Editing a nanobody against a cupin domain-containing protein

The target was a cupin domain-containing protein from Bacteroidota, possibly one domain of a longer chain: MGDAFLTPLVAKDHNNNFSAGSVMFEPGARTNWHTHPSGQVLLVIEGNGIYQEKGKQAQAIKKGDVVNIPEDIEHWDGATASSALICRKL
The starting binder was a nanobody, numbered here straight along its chain: QVQLVESGGGLVQAGGSLRLSCAASGRTSSIIVMGWFRQAPGKEREFVAVVKRKTGSTDYAHSVKGRFTISRDNAKNTVYLQMNSLKPEDTAVYYCAVIMKTPTPRAKIYWGQGTQVTVSS

Structure prediction before any mutation:
Amino acid sequence: MGDAFLTPLVAKDHNNNFSAGSVMFEPGARTNWHTHPSGQVLLVIEGNGIYQEKGKQAQAIKKGDVVNIPEDIEHWDGATASSALICRKL
Amino acid sequence: QVQLVESGGGLVQAGGSLRLSCAASGRTSSIIVMGWFRQAPGKEREFVAVVKRKTGSTDYAHSVKGRFTISRDNAKNTVYLQMNSLKPEDTAVYYCAVIMKTPTPRAKIYWGQGTQVTVSS
């Protein structure tokens, strides 16, 4: 999983809230399975990544893609093995 | 299937203010995020600000935080950008953007035609 998994950059982008907006995953880094009570929108700024909802196939995501993550849906997201991923999370 | 009409751009002196508006019409029930991007001459389009329709949660580019305020009126399907303390570096075409949900996790982004903001020194 890599170290980015244990310290989701989103949760620690500190100005006292998540909402600094940008997260960078090094190649191969990903989050653990988790949920967002109010949902989340992922804007892919650069690179290539993977998004997966529990019980469904993983999906590739790339620059220009937007992912709408429903509230309370268990999922993970991260970079592919060969590319960093930069996204904004809302 | 969604139309975006921007207004409020123009020429203003440094330190001044402008308020941009963007009204969405057509298939608006799928809009989940509204916002603004901008593009200066010779540069790539860059993120400025967004607001979630449902919760009102906002996010701002670092360069505008504290000077710009995004807001929305859900009944009018309209997003506003209040731009205060304008600098010459804010000169750009400002694009309204909406993010629309689809039956899949992939949402789609739609763009307005842009409105010019010019800040003179």
Every structure and outcome in this talk was computed, not measured, so "better" and "worse" mean predicted binding, and nobody yet knows whether any of these designs really binds.

1. The first design carried two edits in CDR3, the nanobody's third binding loop: R to L at position 106 and I to L at position 109. In the starting model, the binder's R106 formed a salt bridge with the target's D65, and its side chain hydrogen-bonded to the backbone of the target's A60. The binder's I109 had no lasting contact with the target. For this pair of edits, predicted binding to the target was higher, so both were carried forward. The new L106 sat only lightly against the target's Q59, V66 and V67, while L109 now packed against V66. Elsewhere, the binder's V33 lost its packing on the target's V41. The likely reason is that nonpolar leucines suit the valines here, though this design couldn't tell us which edit mattered.

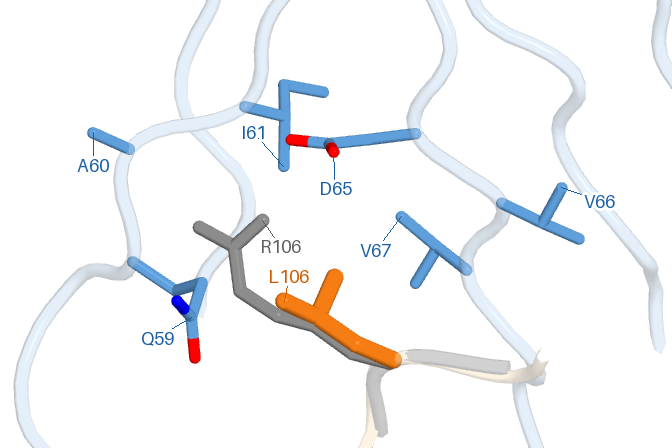
Close-up of R to L at position 106, with the old side chain in gray, the new one in orange and the target's Q59, A60, I61, D65, V66 and V67 in blue. Dashes in these pictures mark polar contacts in a single prediction; a bond that most other predictions lack is treated as absent in the text.

2. Next came a single edit in CDR3, L to R at position 106, with L109 left in place. The leucine being replaced had only light contact with the target's Q59, V66 and V67. So here's the deal with the L to R variant at 106: it was predicted to bind the target far worse, and L106 stayed. That happened even though R106 regained its salt bridge with the target's D65 and its side chain's hydrogen bond to the backbone of A60, and added a hydrogen bond to Q59. A plausible reading is that burying arginine's charge beside the valines cost more than those polar contacts returned. This comparison did isolate position 106: with L109 present, leucine was strongly preferred to arginine.

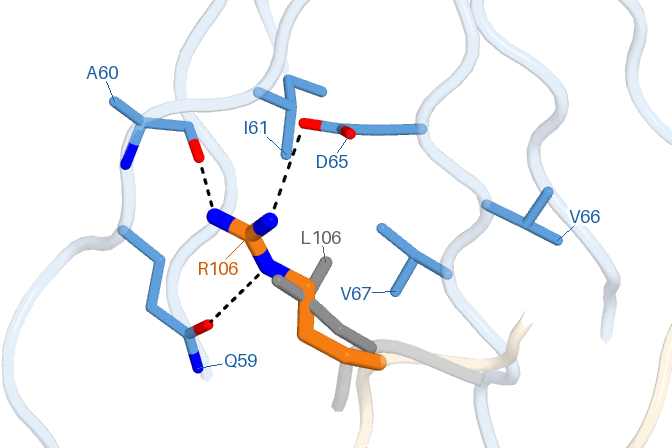
Close-up of L to R at position 106, with the target's Q59, A60, I61, D65, V66 and V67.

3. The third design moved to CDR1, the first binding loop, with I to L at position 32. In the best design so far, the binder's I32 packed against the target's N68. On the matter of I to L at 32, predicted binding was essentially unaffected, and the isoleucine was kept. L32 packed against the same asparagine, and the binder's D59 picked up a contact with the target's A20. Leucine and isoleucine are both nonpolar and the same size, which probably explains why the swap changed so little.

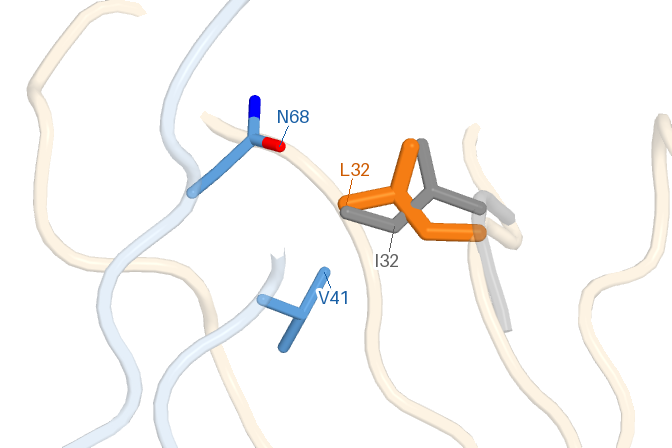
Close-up of I to L at position 32, with the target's V41 and N68.

4. Back in CDR3, this design had A to P at position 107. The binder's A107 did two jobs: its backbone hydrogen-bonded to the backbone of the target's V66, and its small side chain packed against that same valine. Predicted engagement of the target by the A to P variant waned severely, so A107 stayed. The model offered no trustworthy placement for P107, which means we can't list its new contacts. Proline is larger and stiffer than alanine, so it may simply have been a poor fit in such a close spot.

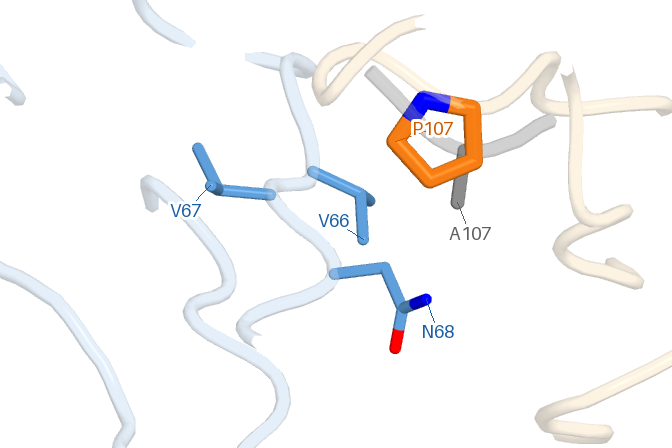
Close-up of A to P at position 107, with the target's V66, V67 and N68.

5. The next edit was P to G at position 105, also in CDR3. The binder's P105 packed against the target's Y51, and its backbone hydrogen-bonded to the backbone of the target's N68. For P to G at 105, predicted binding to the target was far lower, and the proline was retained. No reliable position came out for G105, so the fate of the old contacts is uncertain. What we can say is that glycine has no side chain to cover Y51, and that missing surface probably hurt.

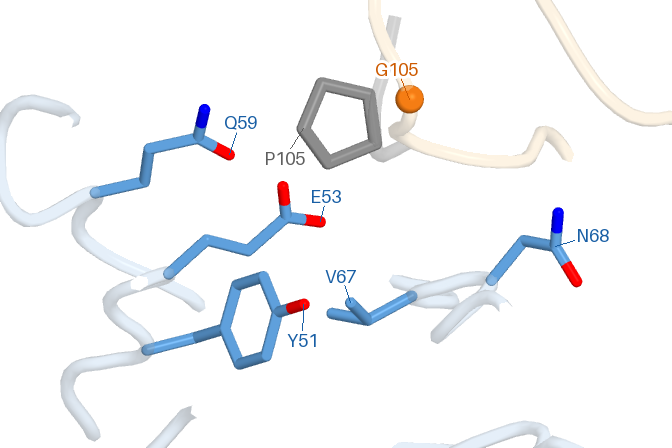
Close-up of P to G at position 105, with the target's Y51, E53, Q59, V67 and N68.

6. This design changed M to V at position 100, again in CDR3. The methionine had no lasting contact with the target in the best design so far. So here's the deal with the M to V variant: it was predicted to bind the target better, and V100 was carried forward. The valine didn't settle against the target either. The one gain was at a distance, where the binder's F37, in the framework, now packed against the target's L43. The contacts don't really explain the improvement. An effect within the binder's own loop is possible, but that's a guess.

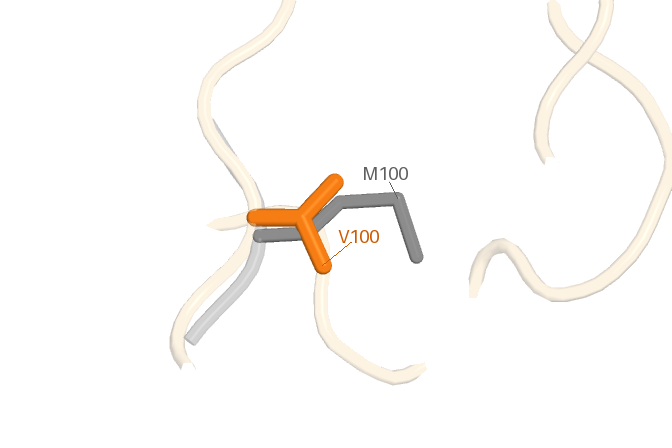
Close-up of M to V at position 100, where no target residue is close enough to be drawn.

7. Position 105 came up again, this time with P to R. As before, the binder's P105 packed against the target's Y51 and shared a backbone-to-backbone hydrogen bond with N68. On the matter of P to R at 105, predicted binding suffered, and the proline stayed. The backbone bond to N68 survived. R105 also formed a salt bridge with the target's E53 and packed against E53 and P70, but it gave up the contact with Y51 and sat near the target's K56. Two positive charges repel, so K56 may have offset some of what E53 offered.

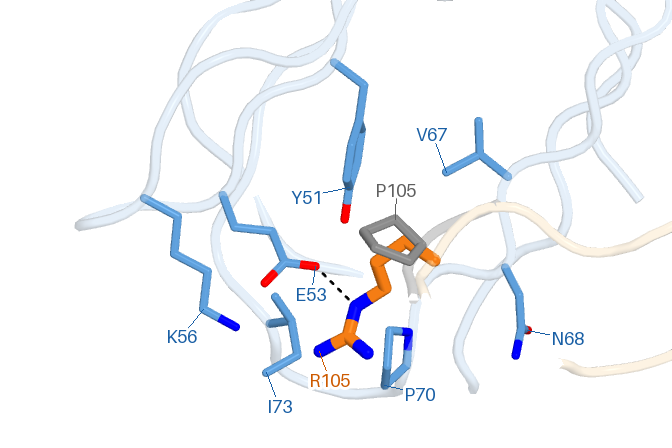
Close-up of P to R at position 105, with the target's Y51, E53, K56, V67, N68, P70 and I73.

8. The next design put A to K at position 107. The alanine was still bonded through its backbone to the backbone of the target's V66, and still packed against that valine. Predicted engagement of the target by the A to K variant fell away steeply, so the alanine was kept. Once more the model had no dependable placement for the new residue. Lysine is long and charged, and a spot filled by a small methyl group next to a valine probably had no good place for it.

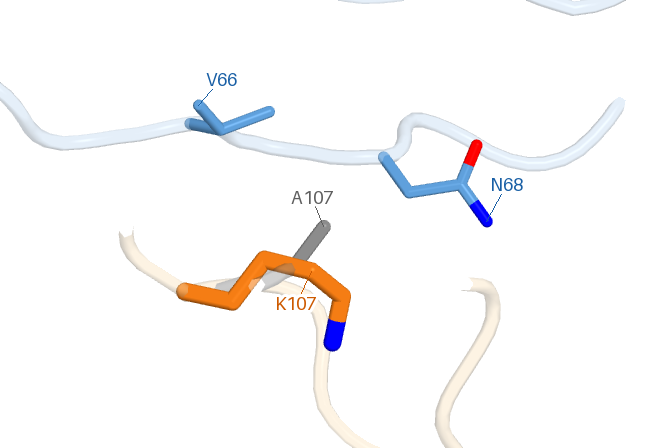
Close-up of A to K at position 107, with the target's V66 and N68.

9. We then went to CDR2, the second binding loop, for D to Y at position 59. In the starting model, the binder's D59 had a salt bridge with the target's R88. By this stage that had faded to slight contact with the target's A20, R88 and K89. For D to Y at 59, predicted binding to the target was higher, and Y59 was carried forward. The tyrosine packed against the target's L90, while F37 lost its packing on L43. The likely gain is that tyrosine's large aromatic ring covers a nonpolar leucine better than a small charged aspartate could.

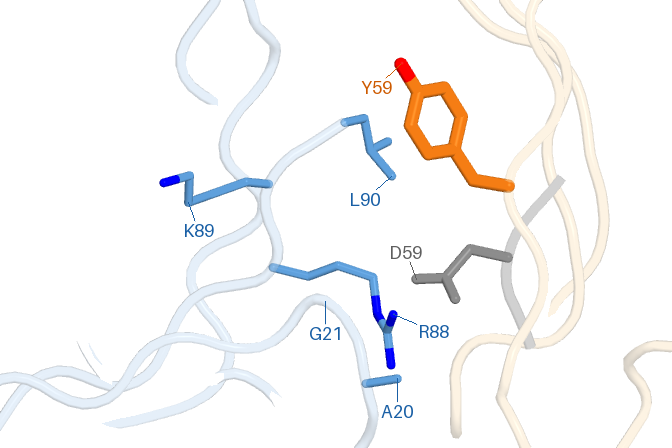
Close-up of D to Y at position 59, with the target's A20, G21, R88, K89 and L90.

10. Position 107 returned with A to Q. The alanine's two contacts were unchanged: the backbone bond to the target's V66 and the packing against it. So here's the deal with the A to Q variant: it was predicted to bind the target far worse, and A107 stayed. Q107 couldn't be placed with any confidence. Glutamine is uncharged, so charge alone can't account for the trouble at this position. Size fits better, since proline, lysine and glutamine are all bigger than alanine.

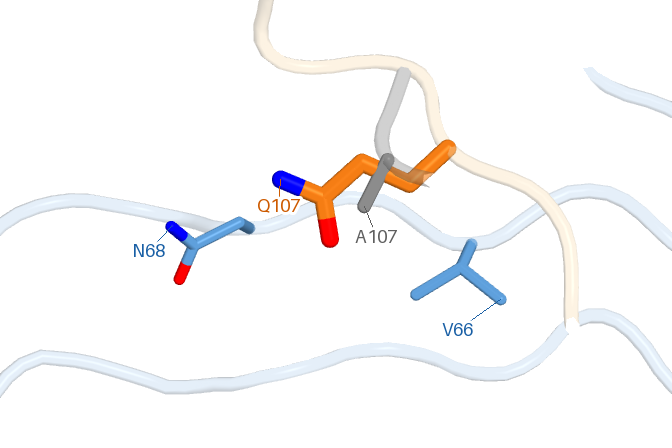
Close-up of A to Q at position 107, with the target's V66 and N68.

11. This design paired two CDR3 edits, I to L at position 99 and L to E at position 109. Both original residues packed against the target's V66. On the matter of this pair, predicted binding suffered, and neither edit was kept. The whole binder shifted on the target. L99 touched the target's F5 as well as V66, and the side chain of E109 hydrogen-bonded to the backbone of F5. The binder's W111 also reached F5, and its F47 moved from the target's R88 to L9. The binder's E44 lost its salt bridge with the target's K63, along with its uneasy closeness to E46. Trading a nonpolar leucine for a charged glutamate beside V66 may have contributed, but the two edits weren't separated.

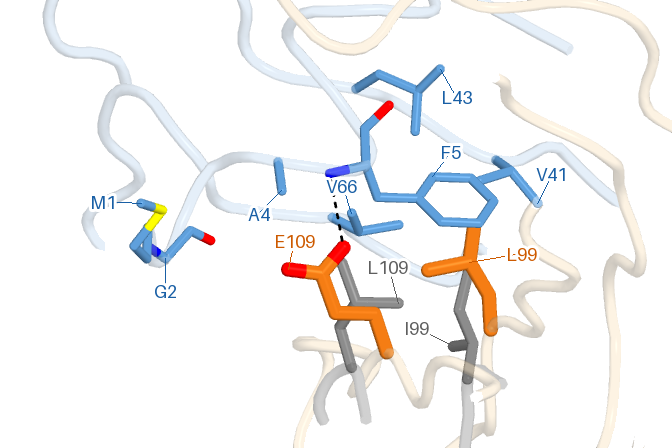
Close-up of I to L at position 99 and L to E at position 109, with the target's M1, G2, A4, F5, V41, L43 and V66.

12. Another CDR3 pair followed: L to N at position 106 and L to F at position 109. By now the binder's L106 packed against the target's Q59 and D65, and L109 packed against V66. Predicted engagement of the target by this double variant collapsed, and both leucines stayed. Neither new side chain had a placement we could trust. Asparagine is smaller and more polar than leucine, which may have cost some packing, but we can't divide the blame between the two edits.

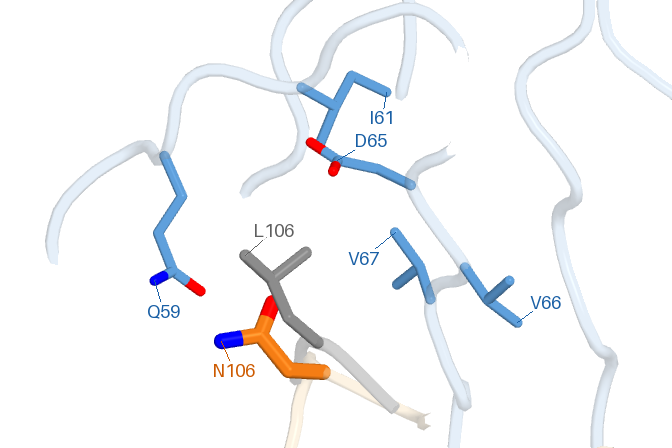
Close-up of L to N at position 106, with the target's Q59, I61, D65, V66 and V67.

13. Position 105 came back with P to Y. The proline was still packed against the target's Y51, with its backbone bonded to that of N68. For P to Y at 105, predicted binding to the target held steady, and the proline remained in the best design so far. Y105 kept both of those contacts. It also packed against Q59, and its side chain hydrogen-bonded to the backbone of A60, while the neighboring L106 lost its packing on Q59. An aromatic ring can cover Y51 much as proline does, which probably explains the even result.

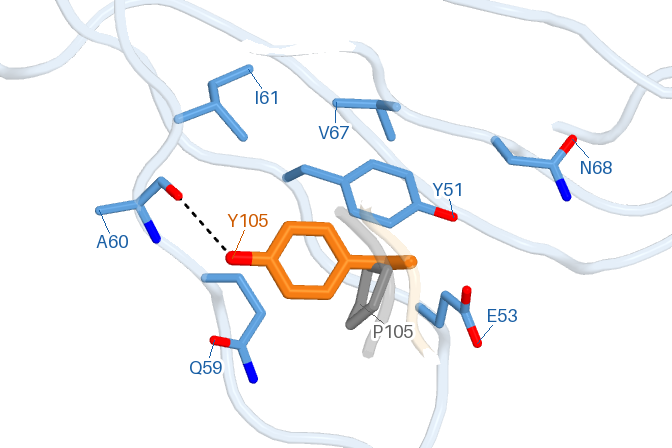
Close-up of P to Y at position 105, with the target's Y51, E53, Q59, A60, I61, V67 and N68.

14. The same position then took P to K. The contacts at stake were the familiar ones, packing on the target's Y51 and the backbone bond to N68. So here's the deal with the P to K variant: it was predicted to bind the target far worse, and P105 stayed. K105 held the backbone bond and made a salt bridge with the target's E53, packing against it too. But the Y51 contact was gone, K56 was close by with the same charge, and the binder's L109 no longer packed on V66. As with arginine, the pairing with E53 apparently didn't make up for the losses.

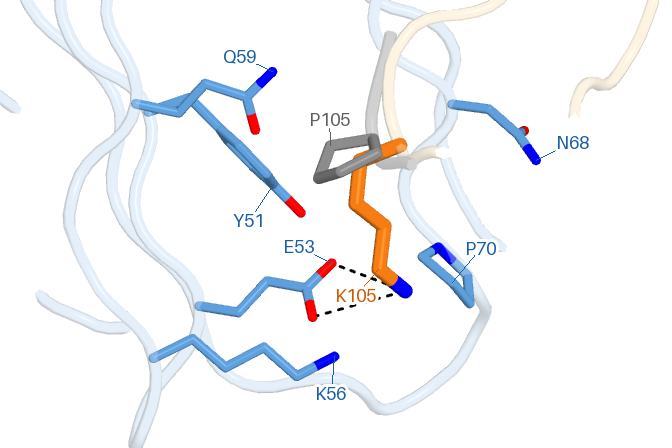
Close-up of P to K at position 105, with the target's Y51, E53, K56, Q59, N68 and P70.

15. This design joined two loops, with I to T at position 32 in CDR1 and L to A at position 106 in CDR3. The binder's I32 packed against the target's N68, and L106 against Q59 and D65. On the matter of this pair, predicted binding suffered badly, and neither edit was adopted. Neither T32 nor A106 could be placed reliably. Both replacements are smaller than the residues they displaced, so lost packing is a reasonable suspicion, but which edit did more harm is unknown.

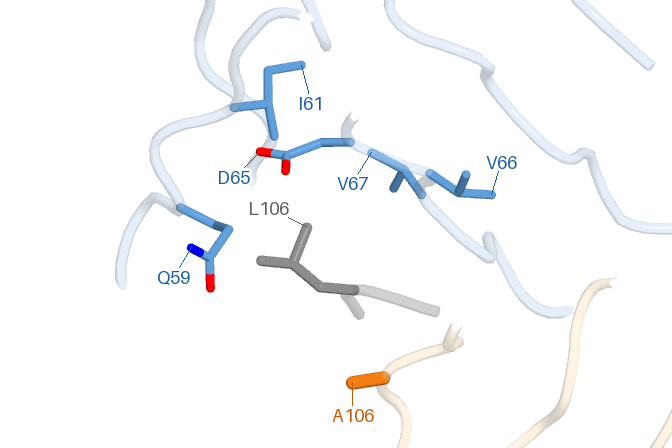
Close-up of L to A at position 106, with the variant laid onto the earlier design's pose and the target's Q59, I61, D65, V66 and V67 drawn.

16. The last design had I to P at position 99, in CDR3. The binder's I99 packed against the target's V66. Predicted engagement of the target by the I to P variant weakened drastically, and the isoleucine was kept. The model gave no credible placement for P99, so the contacts can't tell us what failed. Proline's stiffness may have disturbed the loop.

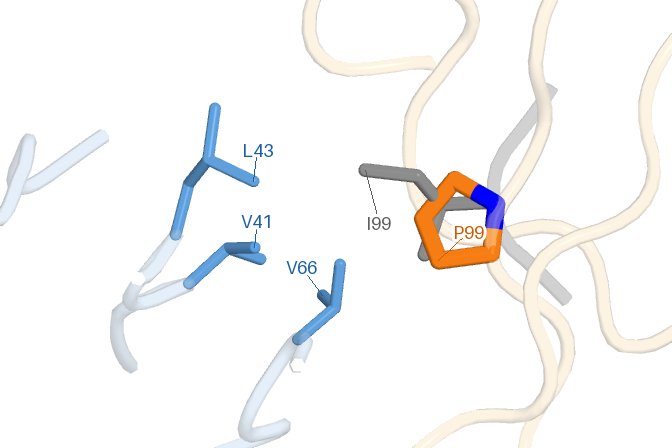
Close-up of I to P at position 99, with the target's V41, L43 and V66.

So the best design overall was the one that came out of the ninth trial, with L106, L109, V100 and Y59. Its predicted binding was far better than the starting design's, and its modelled interface was a confident one: QVQLVESGGGLVQAGGSLRLSCAASGRTSSIIVMGWFRQAPGKEREFVAVVKRKTGSTYYAHSVKGRFTISRDNAKNTVYLQMNSLKPEDTAVYYCAVIVKTPTPLAKLYWGQGTQVTVSS

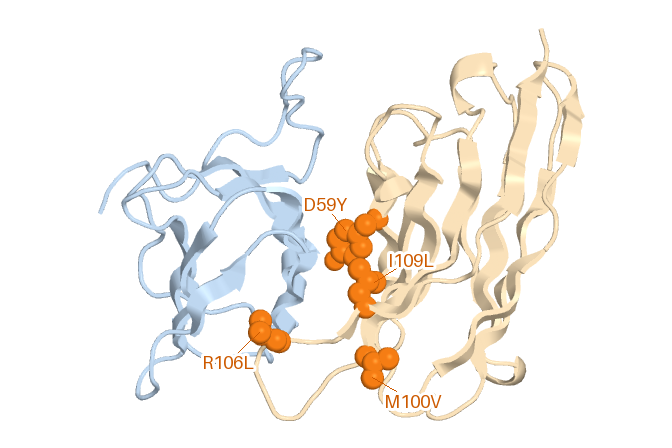
The whole final complex, with the target in pale blue, the binder in pale orange and the side chains that differ from the start shown as orange spheres.

What does this target want from a binder? The predictions favor a nonpolar CDR3 surface around the target's V66. Position 107 carried the most consistent lesson: keep the small alanine, because proline, lysine and glutamine all did far worse. At 106, leucine clearly beat arginine, despite arginine's extra polar contacts. Asparagine and alanine also appeared in much weaker designs, but always with a second edit. Leucine at 109 looks sensible against V66, though no trial tested that position alone. At 99, isoleucine is favored over proline, while leucine remains unsettled.

At 105, the predictions favor a side chain that covers the target's Y51, and proline and tyrosine did about equally well. Glycine, arginine and lysine are best avoided there, even though the two charged ones reached E53. In CDR2, tyrosine at 59 is favored over aspartate, since it packs on the target's L90. V50 and K52 also meet L90, but they were never varied. At 32, isoleucine and leucine both suit N68, and threonine was tried only alongside another edit. Valine at 100 is favored over methionine, for reasons the contacts don't show. The broad advice is to match the nonpolar patches first, and not to assume that a new salt bridge will pay for lost packing.